# A Minibinder at the Edge of 3-Dehydroquinate Dehydratase

Target, a bacterial 3-dehydroquinate dehydratase: MSTVITILNGPNLNFLGKREPEVYGTETLEYIEKSCQDYAKKLEFMVQCHQTNCEGQLVEWIQEAIGMSAGLIINPAAYGHTSIAIFDALKMFSGPIVEVHLSNIHRREAFRHHSYVSASADAVIVGCGHEGYLFALEYIAKQLRYGYKKRSNQTLLT

Starting binder, 63 residues: GYTIEEVFEEVGKIIEDAYKKYENFFLIIERFYDGDKEIIKVQIFDKDSEDLELLHEEEFILN

The predicted pose of the binder on its target:
Amino acid sequence: MSTVITILNGPNLNFLGKREPEVYGTETLEYIEKSCQDYAKKLEFMVQCHQTNCEGQLVEWIQEAIGMSAGLIINPAAYGHTSIAIFDALKMFSGPIVEVHLSNIHRREAFRHHSYVSASADAVIVGCGHEGYLFALEYIAKQLRYGYKKRSNQTLLT
Amino acid sequence: GYTIEEVFEEVGKIIEDAYKKYENFFLIIERFYDGDKEIIKVQIFDKDSEDLELLHEEEFILN
């Protein structure tokens, strides 16, 4: 049975390649998904990629990953800055969680500097374009190799 | 400077070393520009500390 990593992409990421290339780069979502699939094969992972503009759908996909996926990569887009619902769902996931943003959210508007998702993540990768997802896959591979254990004391981030 | 592939290798080593040294750590990878230089910064924080105490930091200047 293959190790499955779930990759979730939030709102507007289906428009990658056409909007603000100086901010998000020129790669399409399809290119990113293929890059993740190809890289995951090297790590002996299978990836399941999903994108939505709907907050509730992200919550449901996180719930479906519980007990099914070994690790979770999430680019929550704008919902990272607003969604306690996604944060709460992520706390239920037992494997490693990596938050990814294509742009460097810490070098943008002040309202992007705080992310609720970061409080439940084991790593945050910002500004690395599509390579951020590959870093996330590599991080998860190392965490699983070394016997990842989710720590119960996640409240230290808030 | 470094290629992206070289940074991937170095990040792998950083994670592996952190696993040997620390019980519970949080990783941040940030890419930014300093003038014309493209930089990837990697930080390891103590996830159990009150203020996410910095445990390790490296910067890589990309080609």
């Amino acid at each position: 049975m293959s190790t499955v990593i779930t990759i979730l992409n939030g709102p507007n990421l289906n428009f990658l390649g056409k909007r603000e290339p100086e901010v998000y780069g020129t790669e399409t979502l399809e290119y990113i998904e293929k890059s993740c699939q190809d890289y995951a094969k090297k790590l002996e992972f299978m990836v399941q990629c999903h994108q939505t503009n709907c907050e509730g759908q992200l919550v449901e996909w996180i719930q479906e990953a519980i007990g099914m996926s070994a690790g979770l990569i999430i680019n929550p887009a704008a919902y990272g800055h607003t969604s306690i619902a996604i944060f709460d769902a992520l706390k239920m996931f037992s494997g490693p969680i990596v938050e990814v943003h294509l742009s460097n959210i810490h070098r943008r508007e002040a309202f992007r500097h705080h992310s609720y998702v970061s409080a439940s993540a084991d790593a945050v990768i910002v500004g690395c374009g599509h390579e951020g997802y590959l870093f996330a896959l590599e991080y998860i591979a190392k965490q699983l190799r070394y016997g990842y254990k989710k720590r119960s004391n996640q409240t230290l981030l808030t | 400077g470094y290629t992206i592939e070289e940074v991937f290798e170095e990040v792998g080593k950083i994670i592996e070393d952190a696993y040997k040294k620390y019980e519970n750590f949080f990783l941040i990878i940030e890419r930014f520009y300093d003038g014309d230089k493209e930089i990837i910064k990697v930080q390891i924080f103590d996830k159990d500390s009150e203020d996410l105490e910095l445990l390790h930091e490296e910067e890589f200047i990309l080609n």

The site combined a target strand, Ala123 to Val126, with a neighbouring helix bearing Phe135, Tyr139, Lys142 and Tyr146. The binder's first strand paired with the target backbone through Leu27, Ile29 and Arg31, while its first helix laid Phe8, Ile15, Glu16 and Tyr19 along the target helix.

All structures and binding effects here are model predictions, and experiments might show otherwise. Each step made replacements in the working design, the best sequence so far, and was judged against it.

## The paired strand and the helix beside it

When L27I and E30D were modeled, the complex was destabilized. Binder Ile27 kept the backbone hydrogen bonds to target Asp122 and Val124 but lost leucine's contact with Ala123. Binder Asp30, shorter than glutamate, gave up a hydrogen bond to target Asn104 and a salt bridge to Arg107. Either loss of reach could have mattered, and the starting design was retained.

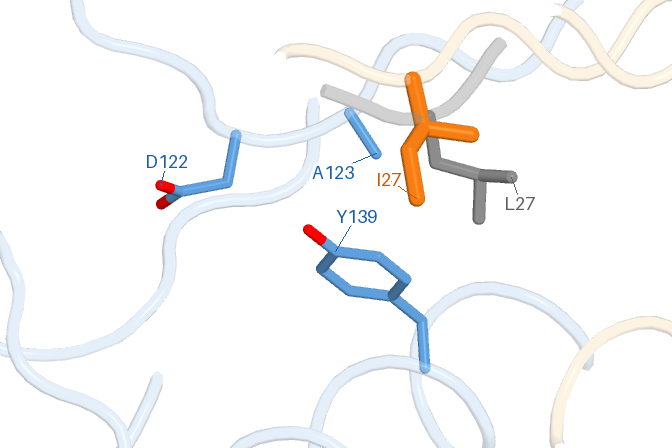
L27I beside target Asp122, Ala123 and Tyr139, with the old side chain gray, the new one orange and target residues blue. These views use one predicted model apiece and draw its polar contacts as dashes; the description keeps to bonds found in a majority of the models.

With F26K and I28V, the binder was predicted to bind much more tightly. Its Phe26 had rested on target residues Ala121 to Val124, whereas Lys26 hydrogen-bonded to the backbone of target Ser118 and Ala121. Exposed carbonyl oxygens plausibly suit an amino group better than an aromatic ring. Binder position 28 only grazed target Val124 before and after, so lysine was the likelier contributor, although it was not tested alone. Both replacements entered the working design.

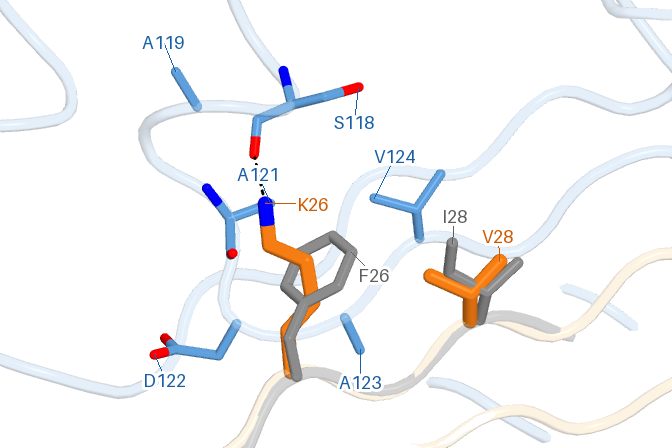
F26K and I28V near target Ser118, Ala121, Asp122 and Val124.

The model suggested that F8E and E30G left affinity far lower. Binder Phe8 had nestled among target Tyr39, Glu131, Leu134 and Phe135. Glutamate retained only Phe135 and brought a negative charge to a largely nonpolar patch with acidic neighbours. Glycine at binder position 30 removed the links to target Asn104 and Arg107 and may also have made the strand more flexible. Neither was kept.

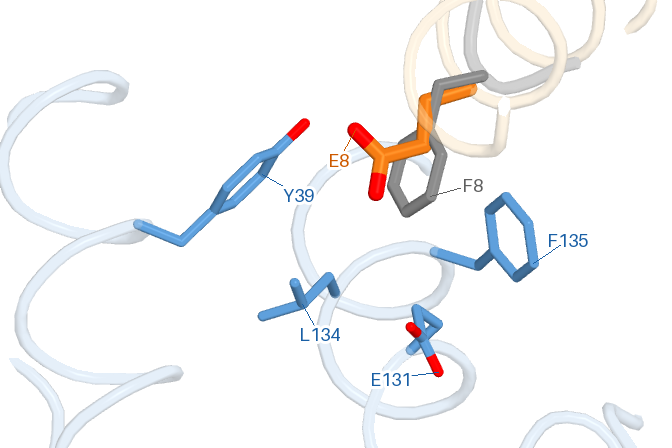
F8E among target Tyr39, Glu131, Leu134 and Phe135.

## The helical face

The binder was next altered by K13R and E16D, and its predicted grip tightened. Binder Glu16 had lain against target Lys142 and Tyr146, forming a salt bridge with the lysine. The shorter Asp16 preserved that bridge and added a hydrogen bond to Tyr146, suggesting a better-placed carboxylate. Binder position 13 had no lasting target contact as either residue, though an indirect contribution remained possible. Both replacements were carried forward.

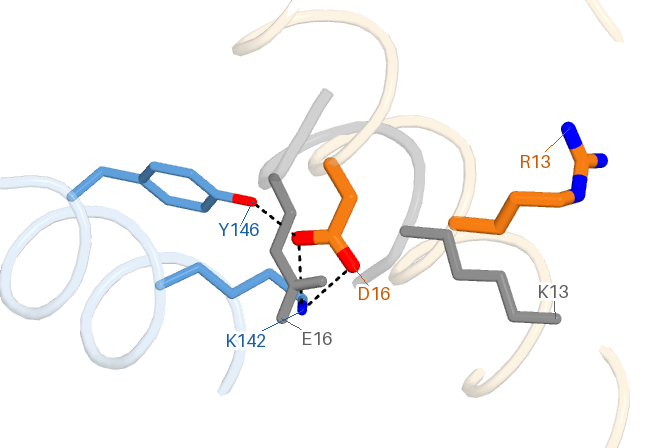
E16D and K13R with target Lys142 and Tyr146.

When F8L and Y33M were modeled, the complex became less stable. Binder Leu8 still met target Leu134 and Phe135, but not Tyr39, Glu131 or Glu138, which the broader ring had reached. Binder Met33 merely brushed target Arg107, where tyrosine had made no steady contact. The pair was discarded.

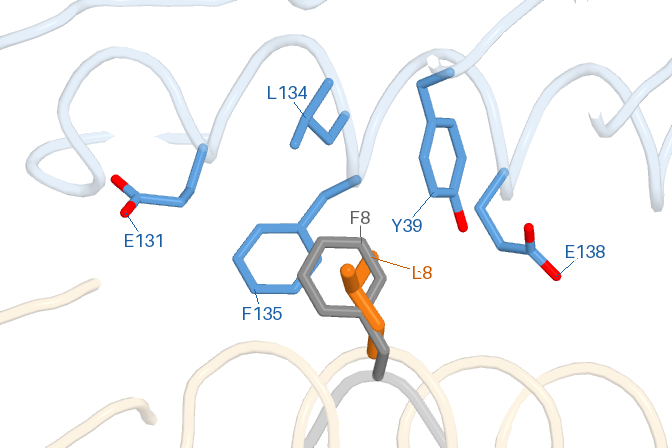
F8L with target Tyr39, Glu131, Leu134, Phe135 and Glu138.

With F8L and S49T, the modeled binder again appeared to bind less tightly. Its Leu8 touched only target Phe135, while its loop position 49 stayed off the interface as serine or threonine. A similar result with a different companion pointed toward loss of the ring as the cause. The working design stood.

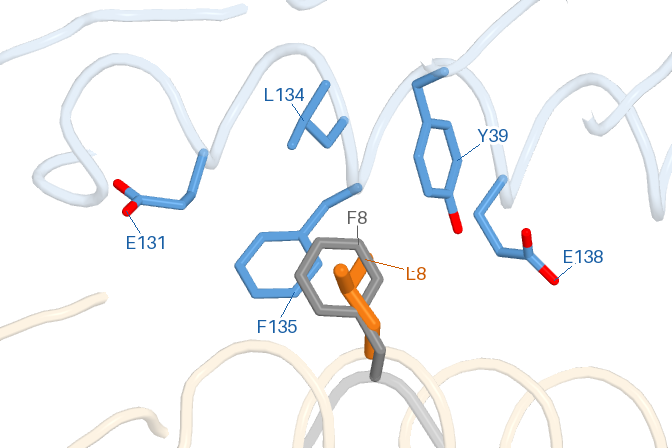
F8L facing target Phe135 and the surrounding patch.

The calculations indicated that G12Y and Y33S left affinity lower. Binder Gly12 had scarcely met target Lys142, whereas tyrosine leaned on both Glu138 and Lys142. Binder Ser33 only skimmed target Arg107. Meanwhile binder Val7 lost target Phe135, and binder Arg31 lost a hydrogen bond to target Gly127. The added bulk may have shifted how the binder sat, and neither replacement was retained.

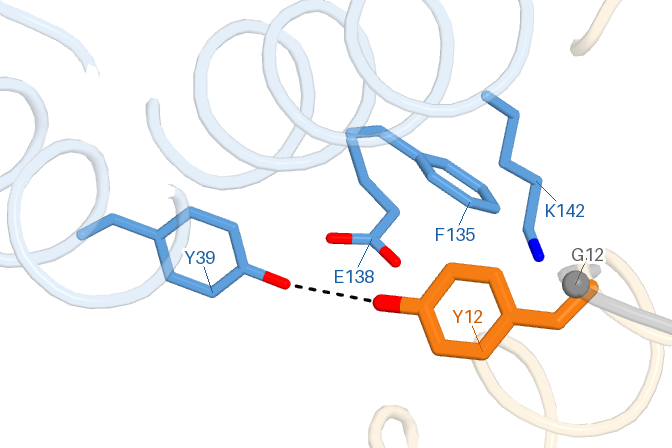
G12Y near target Tyr39, Phe135, Glu138 and Lys142.

## The loops and the polar contacts

The binder was altered by Y19F and N24W, and its computed grip stayed about as it was. Binder Phe19 kept target Tyr146 and also reached Lys142 and Gln143, while binder Trp24 lay against target Arg151 as asparagine had. Arg151 gained a salt bridge with binder Asp48 but lost its hydrogen bond to the backbone of binder Glu23, and binder Phe25 left target Tyr139. Gains and losses may have cancelled, and the pair was not adopted.

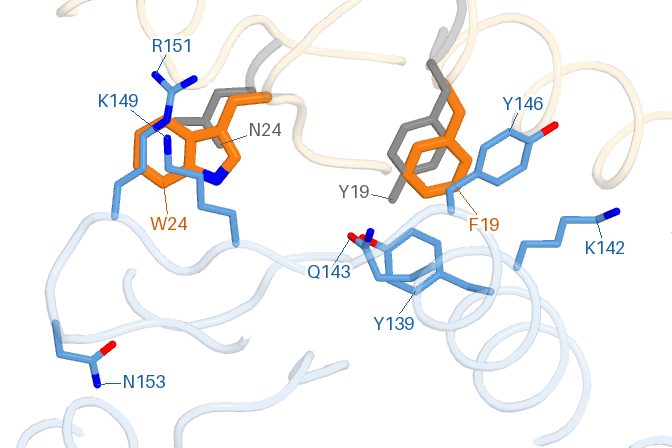
Y19F and N24W near target Lys142, Gln143, Tyr146 and Arg151.

When D16E and N24W were modeled, the complex was destabilized. Binder Glu16 kept the salt bridge to target Lys142 but lacked the hydrogen bond to Tyr146. Binder Trp24 again rested on target Arg151. Because tryptophan had been tolerated in the preceding pair, the longer acid was the more probable cause. Asp16 and Asn24 stayed in the working design.

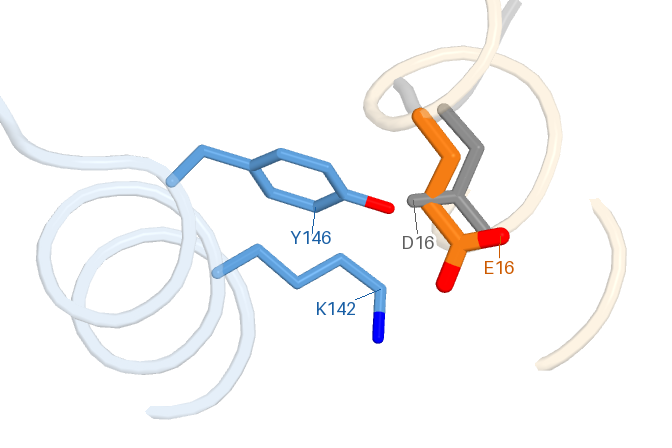
D16E beside target Lys142 and Tyr146.

With E23Q and K47Q, the binder was predicted to bind about as tightly as before. Its position 23 lost the backbone hydrogen bond to target Arg151, and its position 47 lost the salt bridge to target Asp122. These loop contacts seemed to contribute little, perhaps because water competes well for exposed polar groups. The working design was unchanged.

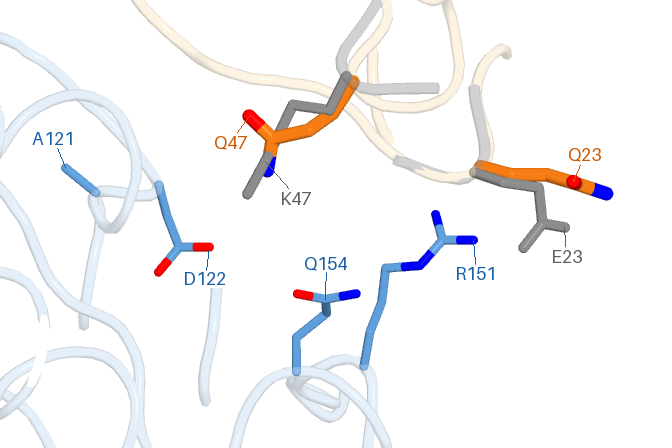
K47Q and E23Q with target Ala121, Asp122, Arg151 and Gln154.

It appeared from the model that R31P and K47N left affinity far lower. Binder Arg31 had paired its backbone with target Val126 and hydrogen-bonded to Gly127 and Cys128. Proline, which has no amide hydrogen and fits poorly in strands, remained in contact but lost those bonds. Binder Asn47 gave up the bridge to target Asp122, a loss tolerated in the previous step, so disrupted pairing was the likelier explanation. Both were rejected.

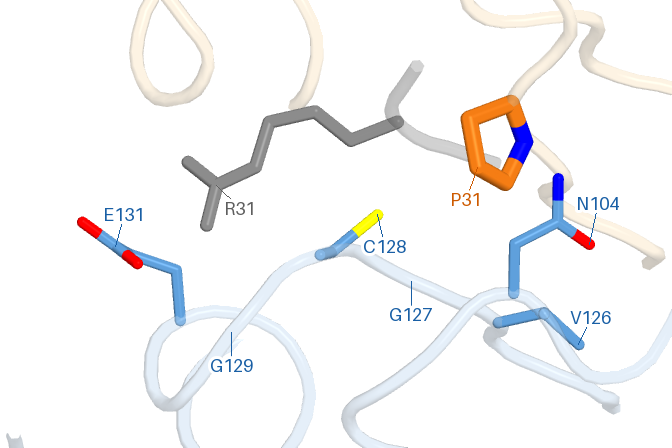
R31P against target Asn104, Val126, Gly127 and Cys128.

The binder was altered by D16E and K26L, which loosened its predicted grip. Binder Leu26 settled on target Asp122 and Ala123 but could not reproduce lysine's hydrogen bond to the Ser118 backbone. Binder Glu16 again lacked the bond to target Tyr146. Both positions had traded hydrogen bonding for packing, their effects could not be separated, and neither replacement was kept.

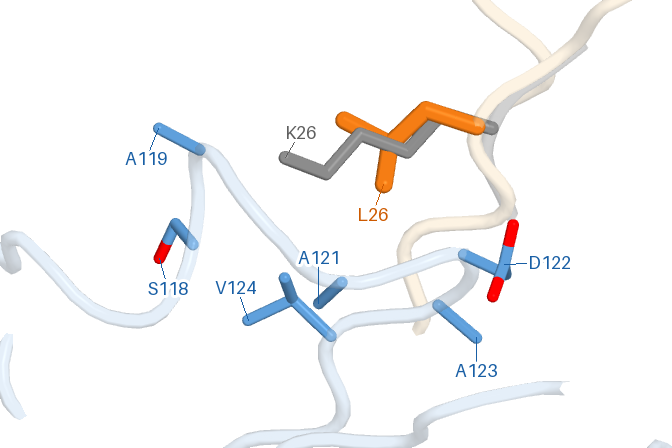
K26L near target Ser118, Ala121, Asp122 and Ala123.

## The aromatic surface and its rim

When F8L and Y19N were modeled, the stability of the complex was essentially unaffected. Binder Leu8 lost target Glu131 and Leu134 but held Tyr39, Phe135 and Glu138. Binder Asn19 stayed against target Tyr146 and added a hydrogen bond to Gln143. That bond, or leucine's fuller packing here, may have offset the missing ring. The pair was not carried forward.

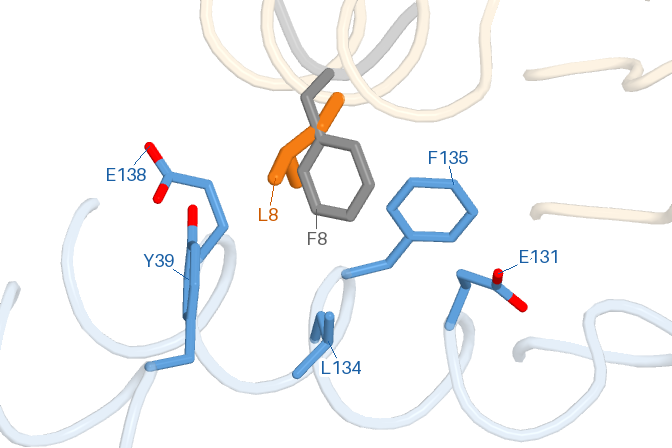
F8L among target Tyr39, Glu131, Leu134, Phe135 and Glu138.

With F8L and E50S, the binder was expected to bind less tightly. Its Leu8 reached only target Phe135 and Glu138, and its loop position 50 had no steady contact in either form. Nothing evident compensated for the smaller side chain, and the pair was set aside.

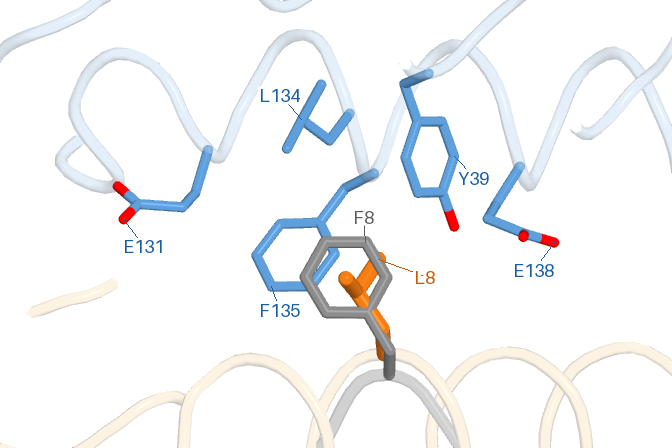
F8L near target Phe135, Glu138 and their neighbours.

The prediction for I15T and D16N was a far lower affinity. Binder Ile15 had spanned target Tyr139 and Lys142, whereas the smaller, more polar threonine met only Tyr139. Neutral Asn16 on the binder kept the hydrogen bond to target Tyr146 but lost the salt bridge. Lys142 was thus deprived of both its packing partner and its countercharge, which could explain the size of the effect. Both replacements were dropped.

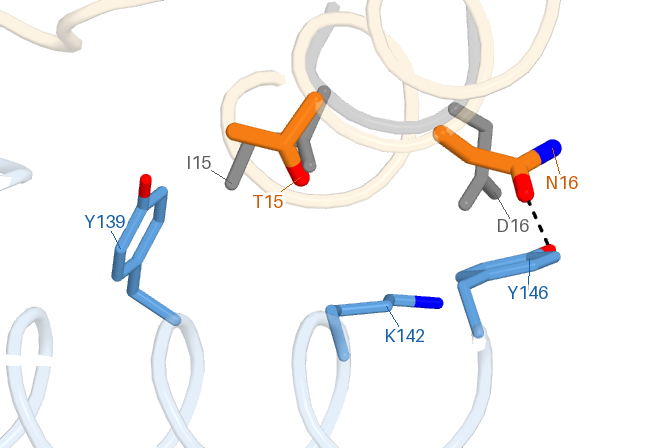
D16N and I15T beside target Tyr139, Lys142 and Tyr146.

The binder was altered by I15P and F25M, and its computed grip loosened greatly. Binder Ile15 and Phe25 had both covered target Tyr139. Proline hardly reached it, and methionine made only a glancing contact with target Asp122. Proline probably distorted the helix as well, since binder Val7 and Phe8 also lost contacts. The working design was retained.

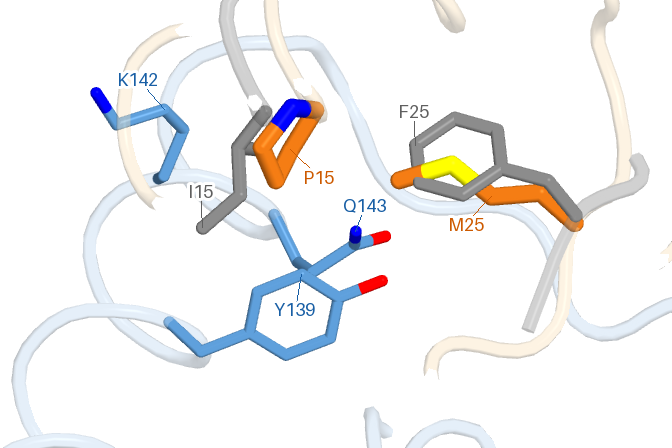
I15P and F25M with target Tyr139, Lys142 and Gln143.

When F8L and V28I were modeled, the complex lost stability. Binder Leu8 was again left with target Phe135 alone, while restoring isoleucine at binder position 28 did not change its marginal contact with target Val124. Reduced packing at position 8 was the simpler explanation, and neither replacement was adopted.

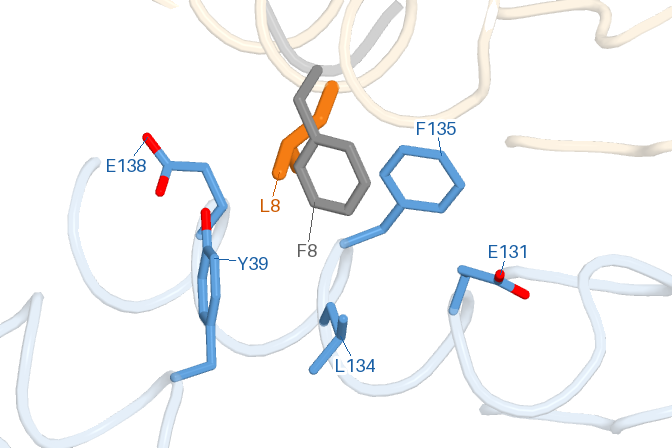
F8L opposite target Tyr39, Glu131, Leu134, Phe135 and Glu138.

With V28D and E50P, the modeled binder appeared to bind about as tightly. Its Asp28, like valine, only grazed target Val124, and its Pro50 remained off the interface. Even a charge and a proline were apparently tolerated at these peripheral positions, but the working design stayed as it was.

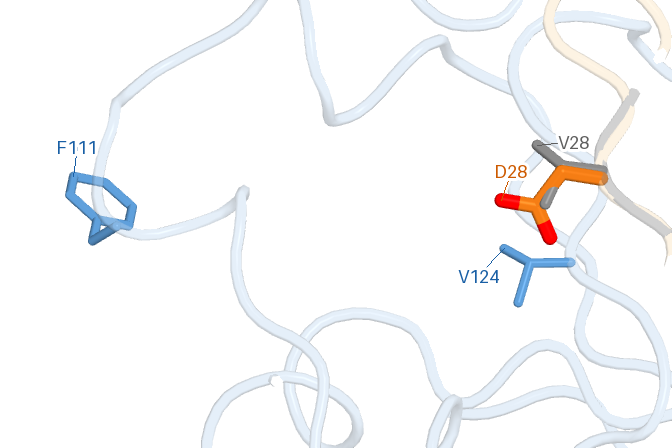
V28D near target Phe111 and Val124.

The model suggested that F8D and F25Y left affinity lower. Binder Asp8, short and charged, kept only target Phe135, from which binder Val7 and Val11 also withdrew. Binder Tyr25 exchanged packing on target Tyr139 for a hydrogen bond to Gln143, which seemingly did not repay the lost nonpolar contact. The pair was rejected.

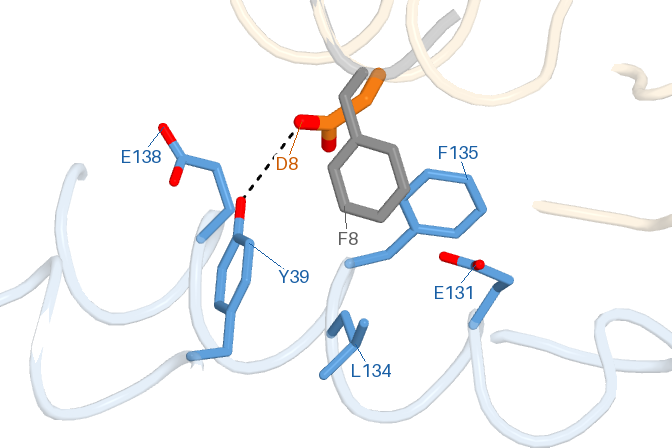
F8D among target Tyr39, Glu131, Leu134, Phe135 and Glu138.

## The interface as a whole

The best design carried K13R, E16D, F26K and I28V. It was predicted to bind far better than the starting design, and its interface was modeled with confidence.

Final sequence: GYTIEEVFEEVGRIIDDAYKKYENFKLVIERFYDGDKEIIKVQIFDKDSEDLELLHEEEFILN

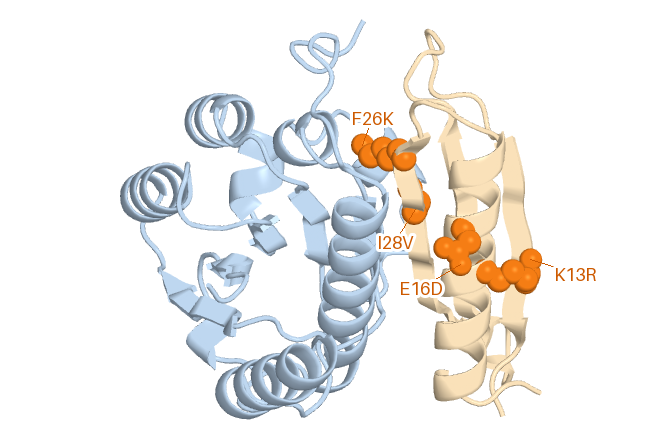
The final complex, with the target pale blue, the binder pale orange and side chains that differ from the start as orange spheres.

The predictions favored a binder strand whose positions 27, 29 and 31 paired with the backbone of target Asp122, Val124 and Val126. Leucine, isoleucine and arginine served there, with lysine at binder position 26 to reach the target backbone near Ser118.

On the binder helix, they favored phenylalanine at position 8 for the patch around target Phe135, isoleucine at 15 against target Tyr139 and Lys142, and aspartate at 16 to engage both Lys142 and Tyr146. Binder positions 19, 23, 24, 28, 47 and 50 appeared more permissive.

Because replacements came in pairs, these assignments remain inferences. The predictions argued against proline at binder positions 15 or 31, a bulky ring at 12, shortening Glu30, and lengthening or neutralizing Asp16. At position 8, acids were disfavored, and even leucine usually fell short of the aromatic ring.